How do you grip a protein surface that mixes oily side chains with polar groups and exposed backbone? The oily parts favor burial, while each polar group taken out of water needs a new partner. That is the puzzle at this site on dTDP-4-dehydrorhamnose 3,5-epimerase from an Actinomycetes bacterium.

Target sequence: MNQEHSRMKIKPGPIEGTHVWQMPHFQDVRGSLKKAYVAGESGSFPVPFQMFEHFFTYSKKNVFRGVHFQGDPHGVSKIVSIVQGKATDFLLDFREDSATYGNLKIQGMNSENPVSIYIPIGVAHGYIALENETIMSYKFDGFFCANCDGGISGEVINDYLPIDFAATIRSERDMNLQRVDSFKYETSCKR

Starting binder, a 123-residue nanobody: QVKLEESGGGSVQAGGSLRLSCAASGHISRIINMGWFRQVPGKEREGVARIANVLRAPWYADSVRDRFTISQDNAKNTVYLQMNSLKLEDTAIYYCTLLQPSEENPYEQEIVWGQGTQVTVSS

Folding the sequences together gives this model.
Amino acid sequence: MNQEHSRMKIKPGPIEGTHVWQMPHFQDVRGSLKKAYVAGESGSFPVPFQMFEHFFTYSKKNVFRGVHFQGDPHGVSKIVSIVQGKATDFLLDFREDSATYGNLKIQGMNSENPVSIYIPIGVAHGYIALENETIMSYKFDGFFCANCDGGISGEVINDYLPIDFAATIRSERDMNLQRVDSFKYETSCKR
Amino acid sequence: QVKLEESGGGSVQAGGSLRLSCAASGHISRIINMGWFRQVPGKEREGVARIANVLRAPWYADSVRDRFTISQDNAKNTVYLQMNSLKLEDTAIYYCTLLQPSEENPYEQEIVWGQGTQVTVSS
């Protein structure tokens, strides 16, 4: 192994309760191994996290996903990691009681220096893929719930994108998200 | 280079009001928030109020909630702090702040500080 990045060095992010780290990784003549998650001993991972779902997104260049959160009653926190490619990740704090309420955080992510982000409940997340075949890994500490899935239009962060938001490739759902001025989180979801 | 120009400080009796303003100029990148910190001599600076540009979300320290109101202009580069029902403990130097991405590395953030304006509340 030619590189010693064997432990997570988790740093608090600028949005309250977020954390950022480089995935432990090793390289040799065959290529590399990256550890997408290592269950921490007490005190090595700063918040409790139990993974219930793990999924990947595969994005073409200029795909924009977000901005999303999953709210109560089925709120989830998540770990987002870049596996392959290059992305700009966005966090937006929707928690009215937070000391960082309303703040935006921009995070560069690429596969050569693989970054992971822990995102607490109520912090919205999105990303733009800067390369074809960009792969992002998501770990939820609960189950996906479509009725608790919230979000606002990425138009709100247009000035922070490398291209005009209108030129991004988006799902039908993401094209129809509420604008920030009219946003209200509502769910028919129970329990 | 970003410059913050503060005005509106001064002396007032307890129970009175003051209005601070702060205008940002120069090479302003995409503002994350603007706001106010204060410092009592011999103590650390503390956050007072701020308004986030993206969500237009105000935040207030508990000690000033319901007495202070932060607002901003339509261009989002000038903020105002309306300070009502002033108390002796509100006496401090008030610093305007602007949080934005760093020019050298847009994935890092930097705080720009104003020069400070004195607010003095007397009995």
């Amino acid at each position: 192994m030619n590189q010693e990045h064997s432990r997570m060095k988790i740093k608090p992010g600028p949005i309250e309760g977020t954390h950022v780290w480089q995935m432990p990784h090793f390289q040799d003549v065959r290529g590399s191994l990256k550890k997408a998650y290592v269950a921490g001993e007490s005190g090595s991972f700063p918040v409790p996290f139990q993974m219930f779902e793990h999924f990947f997104t595969y994005s073409k260049k200029n795909v924009f996903r977000g901005v999303h959160f999953q709210g109560d009653p089925h709120g989830v926190s998540k770990i987002v990691s870049i596996v392959q490619g290059k992305a700009t990740d966005f966090l937006l704090d929707f928690r009215e009681d937070s000391a960082t309420y309303g703040n935006l955080k921009i995070q560069g992510m690429n596969s050569e220096n693989p970054v992971s982000i822990y995102i607490p409940i109520g912090v919205a997340h999105g990303y733009i893929a800067l390369e074809n075949e960009t792969i992002m890994s998501y770990k939820f500490d609960g189950f996906f719930c479509a009725n608790c899935d919230g979000g606002i239009s990425g138009e709100v962060i247009n000035d922070y994108l490398p291209i005009d938001f209108a030129a991004t490739i988006r799902s039908e759902r993401d094209m129809n998200l509420q604008r920030v001025d009219s946003f209200k989180y509502e769910t028919s979801c129970k329990r | 280079q970003v410059k913050l120009e503060e005005s509106g400080g001064g002396s007032v009796q307890a129970g009175g009001s003051l209005r601070l303003s702060c205008a940002a100029s120069g090479h302003i990148s995409r503002i994350i928030n603007m706001g106010w910190f204060r410092q009592v001599p011999g103590k650390e600076r503390e956050g007072v109020a701020r308004i986030a540009n993206v969500l237009r979300a105000p935040w207030y320290a508990d000690s000033v909630r319901d007495r202070f109101t932060i607002s901003q202009d339509n261009a989002k580069n000038t903020v105002y702090l309306q300070m009502n029902s002033l108390k002796l403990e509100d006496t401090a130097i008030y610093y305007c702040t602007l949080l934005q991405p760093s020019e050298e590395n847009p994935y890092e953030q930097e705080i720009v500080w104003g020069q400070g304006t004195q607010v003095t509340v007397s009995s």

Everything said here about structures and binding comes from computer prediction, not measurement. Each step mutates the template, meaning the best design so far. Numbering is sequential along each chain rather than antibody-style.

Problem: The binder's Ile31, in the CDR1 loop, hydrogen-bonds through its backbone to target Tyr160. Where does Ile31→Val land relative to the template?

Solution: Below it, in the prediction. The binder shifts, and Val31 rests against target Leu104 and Val156 without the old bond. New hydrogen bonds form elsewhere, but apparently do not repay the packing lost by binder Arg30, Ile32 and Val54.

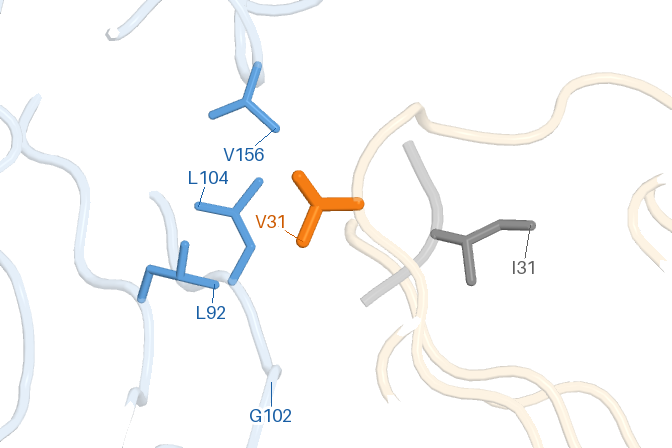
Ile31→Val, with the old binder laid onto the new pose, the old side chain gray, the new one orange, and target Leu92, Gly102, Leu104 and Val156 blue. Throughout, dashed lines are the polar contacts of just the one model drawn; some don't hold up in repeat predictions, and the text doesn't count them.

Problem: Gln100, in the binder's CDR3, has no lasting contact with the target. What is the predicted effect of Gln100→Arg on binding?

Solution: Positive, and the mutation joins the template. Arginine finds no steady partner either, so the contacts do not explain the gain.

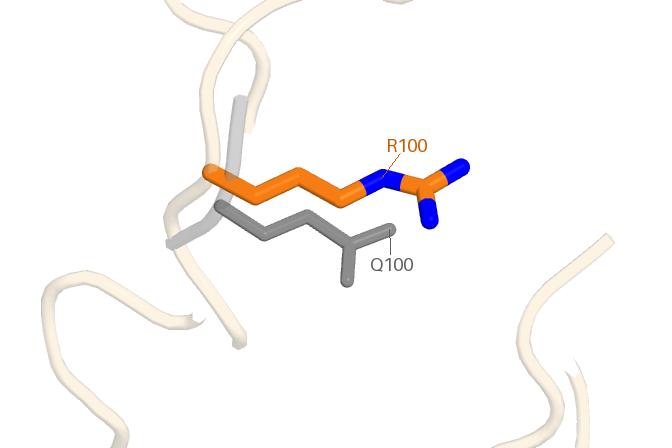
Gln100→Arg, with no target residue near enough to draw.

Problem: The binder's Leu55, in CDR2, nestles against target Leu92, Phe94 and Gly102. A colleague expects Leu55→Phe to weaken binding. Does the prediction agree?

Solution: Yes, and the drop is large. The ring also reaches target Tyr101 and Val180, but the binder moves and its Val54 loses target Leu104 and Tyr160. The extra bulk probably unseats the loop.

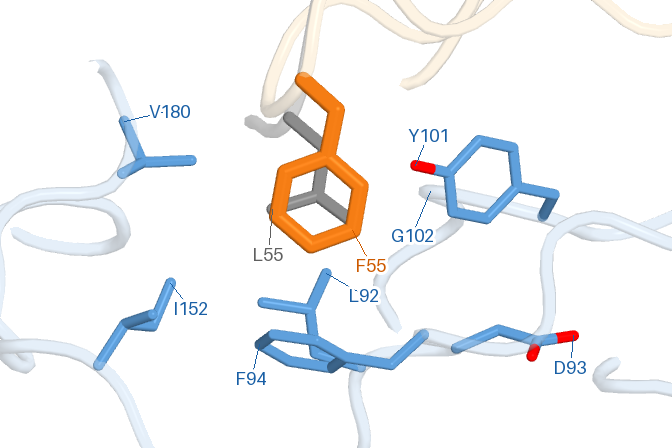
Leu55→Phe among target Leu92, Phe94, Tyr101, Gly102 and Val180.

Problem: Does Leu55→Asn, replacing the same binder leucine against target Leu92, Phe94 and Gly102, damage the interface?

Solution: Yes, predicted binding suffers badly. Asparagine only grazes target Tyr101, Gly102 and Val180, and binder Val54 loses the same partners as before. This greasy patch seems to need both leucine's nonpolar character and its size.

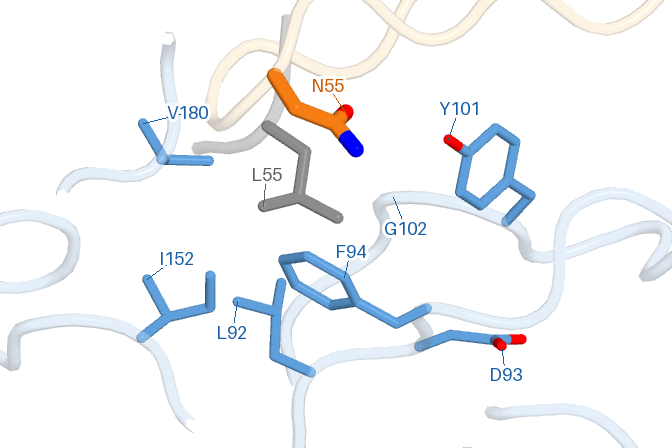
Leu55→Asn among target Leu92, Phe94, Tyr101, Gly102 and Val180.

Problem: Pro106, in the binder's CDR3, just brushes target Ile106. Does Pro106→Thr outperform the template?

Solution: No, it is predicted to underperform. Threonine skims target Ile106, Gln107 and Gly108, while the neighboring binder Tyr107 loses its backbone hydrogen bond to target Lys105, a plausible source of the decline.

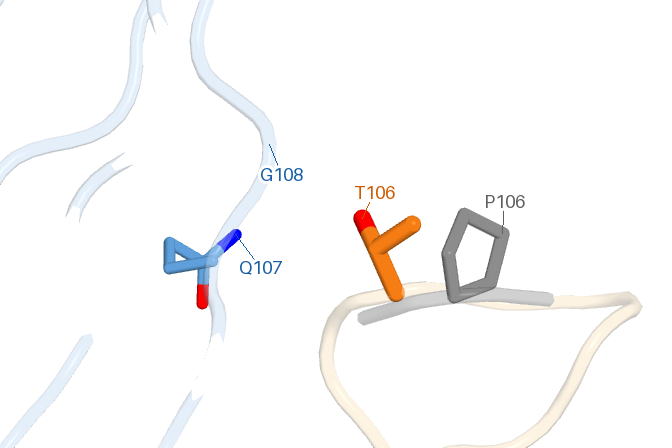
Pro106→Thr beside target Gln107 and Gly108.

Problem: The binder's Ala52, in CDR2, sits against target Gly102. Where does Ala52→Ile rank against the template?

Solution: Below it, as modelled. Isoleucine touches both target Tyr101 and Gly102. Some contacts appear elsewhere, but binder Ala57 loses target Tyr101 and binder Val54 loses target Tyr160. A branched side chain may be too bulky this near the target's backbone.

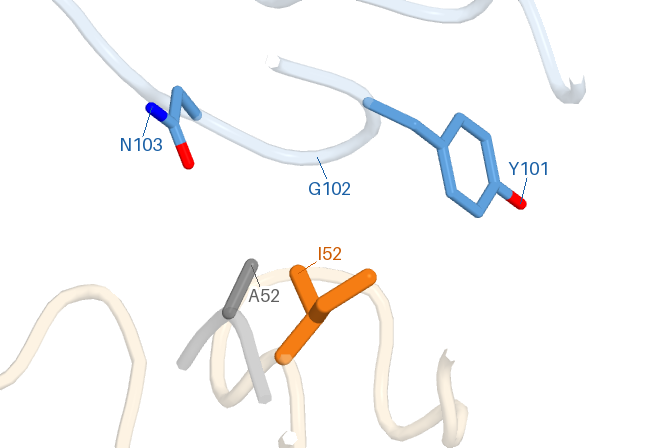
Ala52→Ile beside target Tyr101, Gly102 and Asn103.

Problem: Leu99, in the binder's CDR3, lightly touches target Asn103. Does Leu99→His harm the interface?

Solution: Yes, binding is expected to suffer. Histidine makes no stable contact. Binder Arg50 gains a hydrogen bond to target Asn103, but binder Gln109 loses its bond to the backbone of target Leu104, suggesting an indirect effect on the loop's shape.

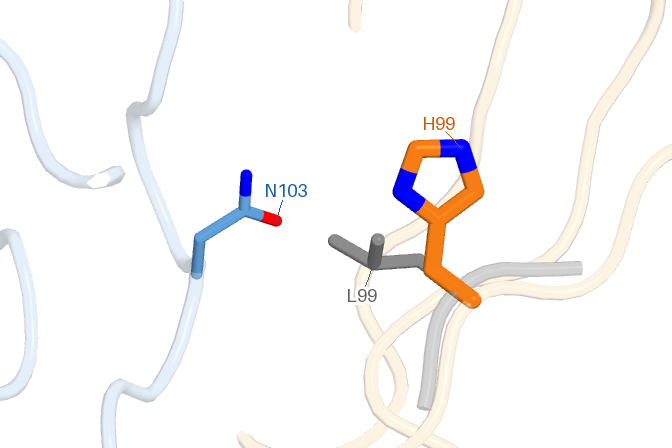
Leu99→His near target Asn103.

Problem: The binder's Ala57, in CDR2, leans on target Tyr101. Is it true, as a colleague suspects, that the Ala57→Leu variant binds more poorly?

Solution: Yes, according to the prediction. Leucine keeps that contact and adds target Gly102, so the contacts alone do not account for the loss. Touching more of the target is no guarantee of a better design.

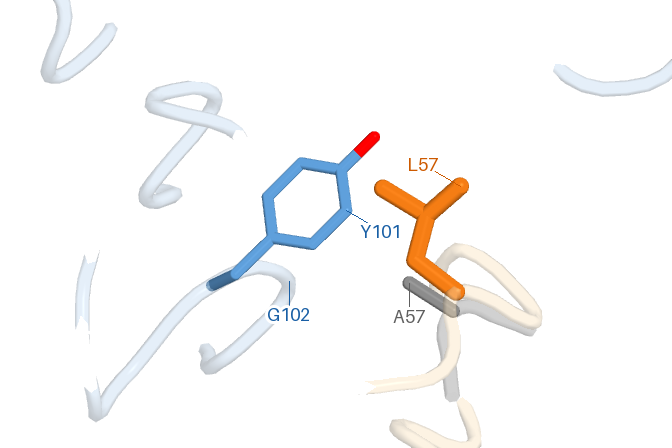
Ala57→Leu beside target Tyr101 and Gly102.

Problem: Arg30, in the binder's CDR1, lies against target Tyr160. Would Arg30→Ile hurt the interface?

Solution: Yes, computed binding weakens. Isoleucine still meets that tyrosine, but binder Tyr107 loses its backbone bond to target Lys105. Arginine's flexible chain and charged tip may offer something that nonpolar contact cannot.

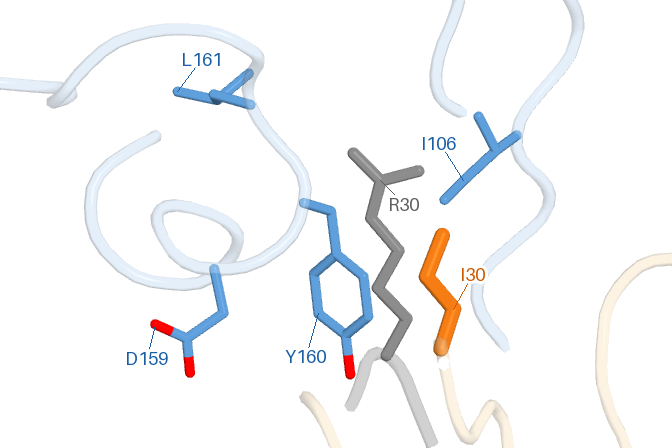
Arg30→Ile with target Ile106, Asp159, Tyr160 and Leu161.

Problem: Arg30→Trp puts an aromatic side chain in place of the same binder arginine on target Tyr160. Does it beat the template?

Solution: No, its predicted binding falls short, although tryptophan touches both target Tyr160 and Ile106. Both replacements remove a positive charge near target Asp159, which could be their shared weakness.

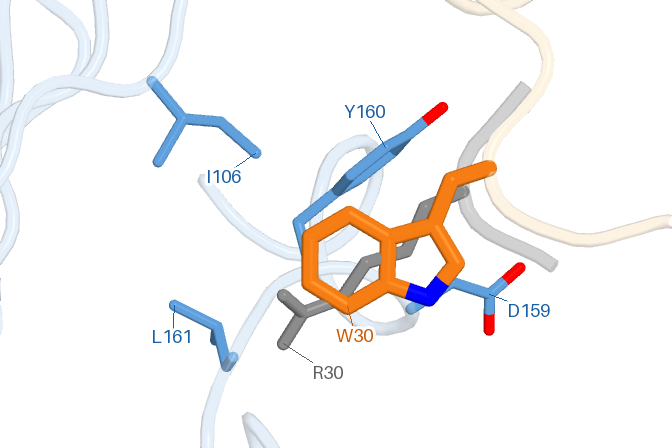
Arg30→Trp with target Ile106, Asp159, Tyr160 and Leu161.

Problem: Back in CDR3, binder Pro106 has only its glancing contact with target Ile106. Where does Pro106→Ile land?

Solution: Above the template in predicted binding, so it is carried forward alongside Arg100. The contact remains faint and leaves the gain unexplained. Since threonine is similarly branched and fares worse, isoleucine's more hydrophobic character may matter.

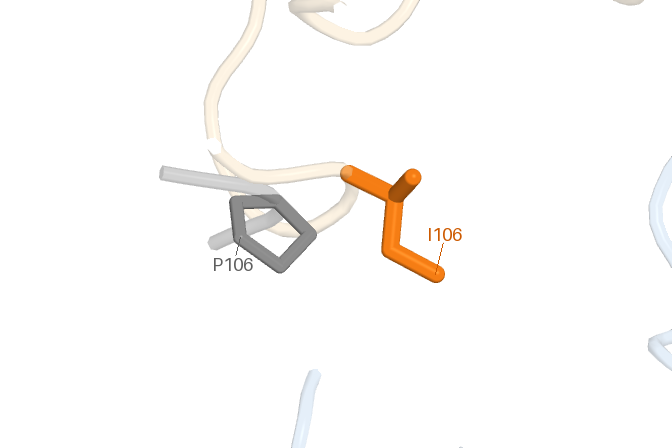
Pro106→Ile, with no target residue close enough to show.

Problem: The binder's Tyr107, in CDR3, hydrogen-bonds to target Thr88 and lies across it and target Ile106, Gln107 and Gly108. Its backbone bonds to target Lys105. What is the effect of Tyr107→Leu?

Solution: Strongly negative, in the prediction. Leucine retains the backbone bond and touches target Gln107 and Gly108, but loses Thr88 and Ile106. Binder Gln109 also lets go of target Leu104. Leucine probably cannot stand in for the ring's reach and its hydroxyl.

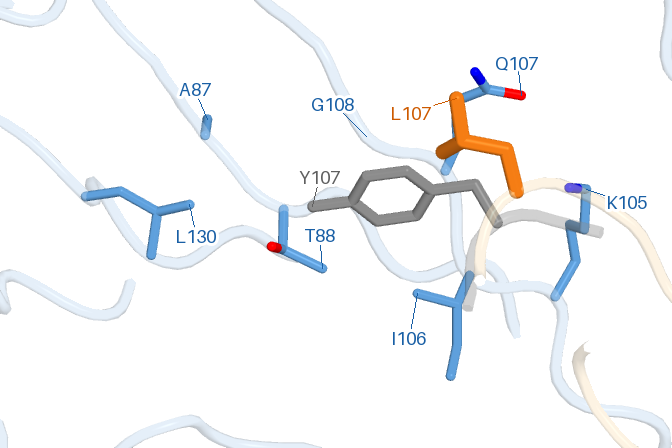
Tyr107→Leu with target Thr88, Lys105, Ile106, Gln107 and Gly108.

Problem: Pro58, in the binder's CDR2, grazes target Tyr101. A colleague thinks Pro58→Asp will weaken binding. Does it?

Solution: No, predicted binding is comparable, and the template stays unchanged. Aspartate grazes the same tyrosine, while contacts elsewhere come and go. The position seems peripheral enough to tolerate a charge.

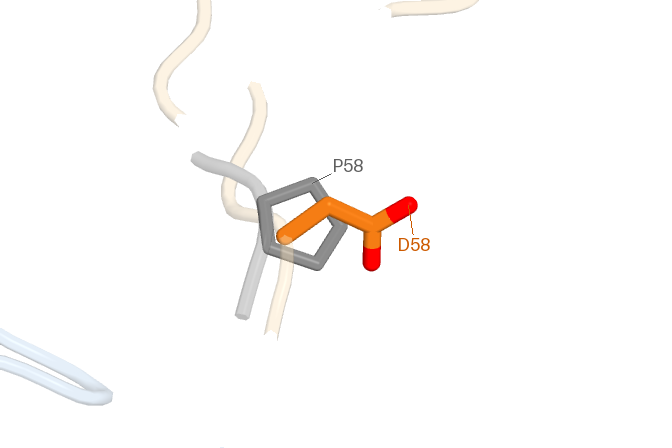
Pro58→Asp, with no target residue within drawing range.

Problem: Binder Tyr107 bonds to target Thr88 and Lys105 and covers target Ile106 through Gly108. Does Tyr107→Arg damage the interface?

Solution: Yes, modelled binding suffers greatly. Arginine holds on to target Gln107 and Gly108 but makes neither hydrogen bond. Binder Ile106 now presses against target Ile106, which is not enough. Length and polarity are apparently no substitute for tyrosine's shape.

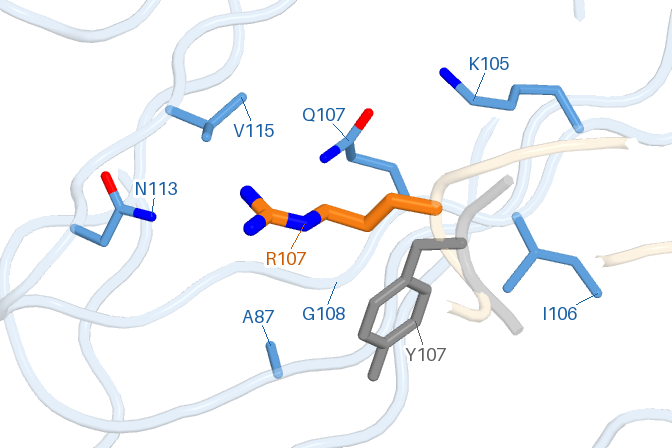
Tyr107→Arg with target Lys105, Ile106, Gln107 and Gly108.

Problem: In CDR2, binder Ala52 still rests on target Gly102. Does Ala52→Ser outperform the template?

Solution: Yes, it is predicted to, and the mutation is kept. Serine preserves the contact and adds a hydrogen bond to that glycine's backbone. Among other shifts, binder Leu55 gains target Tyr101 and binder Arg56 gains target Val180, while binder Val54 loses some packing. Unlike isoleucine, serine probably fits the tight space while satisfying a polar group.

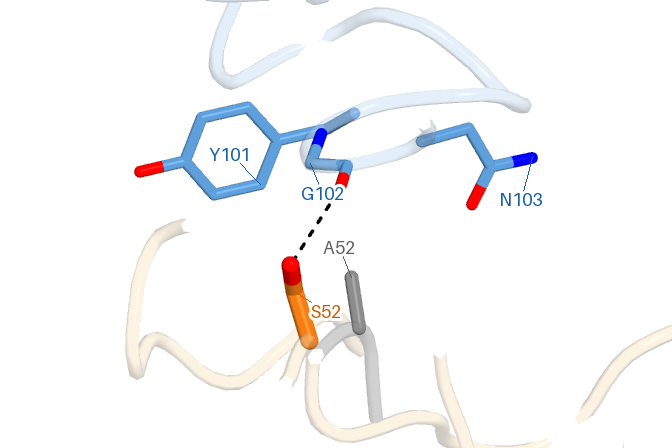
Ala52→Ser beside target Tyr101, Gly102 and Asn103.

The best design combines Gln100→Arg, Pro106→Ile and Ala52→Ser. It ranks far above the start in predicted binding, and its interface is modelled with confidence.

Its sequence: QVKLEESGGGSVQAGGSLRLSCAASGHISRIINMGWFRQVPGKEREGVARISNVLRAPWYADSVRDRFTISQDNAKNTVYLQMNSLKLEDTAIYYCTLLRPSEENIYEQEIVWGQGTQVTVSS

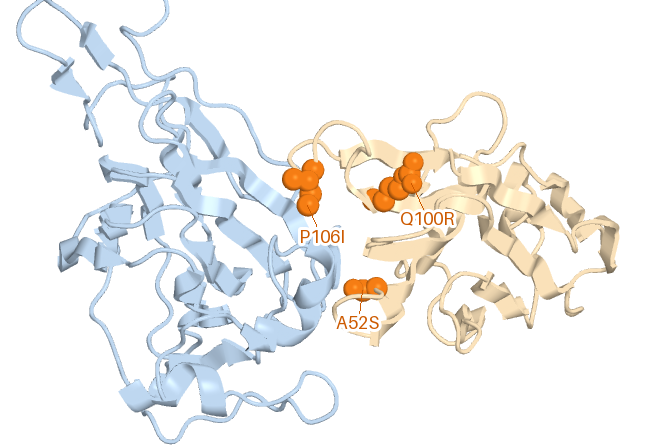
The whole final complex, with the target pale blue, the binder pale orange and the mutated side chains as orange spheres.

So what does this target want? The predictions favor two anchors on the binder. One is leucine at position 55, fitted against target Leu92, Phe94, Tyr101 and Gly102. The other is tyrosine at 107, lying along a target strand and bonding to target Thr88 and Lys105.

Around them, they favor small binder residues at 52 and 57, with serine at 52 bonding to the target's backbone. Arginine suits position 30, where it ends up engaging target Tyr160 and the backbone of Asp159. Isoleucine suits 106, settling against target Ile106 and Tyr160 in the final complex, and arginine helps at 100 for no visible reason. Binder Asn33, Arg50, Trp59 and Gln109 add hydrogen bonds, Val54 adds nonpolar packing, and Arg56 forms a salt bridge with target Asp181, though none of these is tested by mutation.

The predictions argue against extra bulk at binder positions 52, 55 and 57, a small polar residue at 55, and giving up Tyr107 or Arg30. They also disfavor valine at 31, histidine at 99 and threonine at 106. On this surface, a well-matched side chain appears to count for more than one that simply touches more.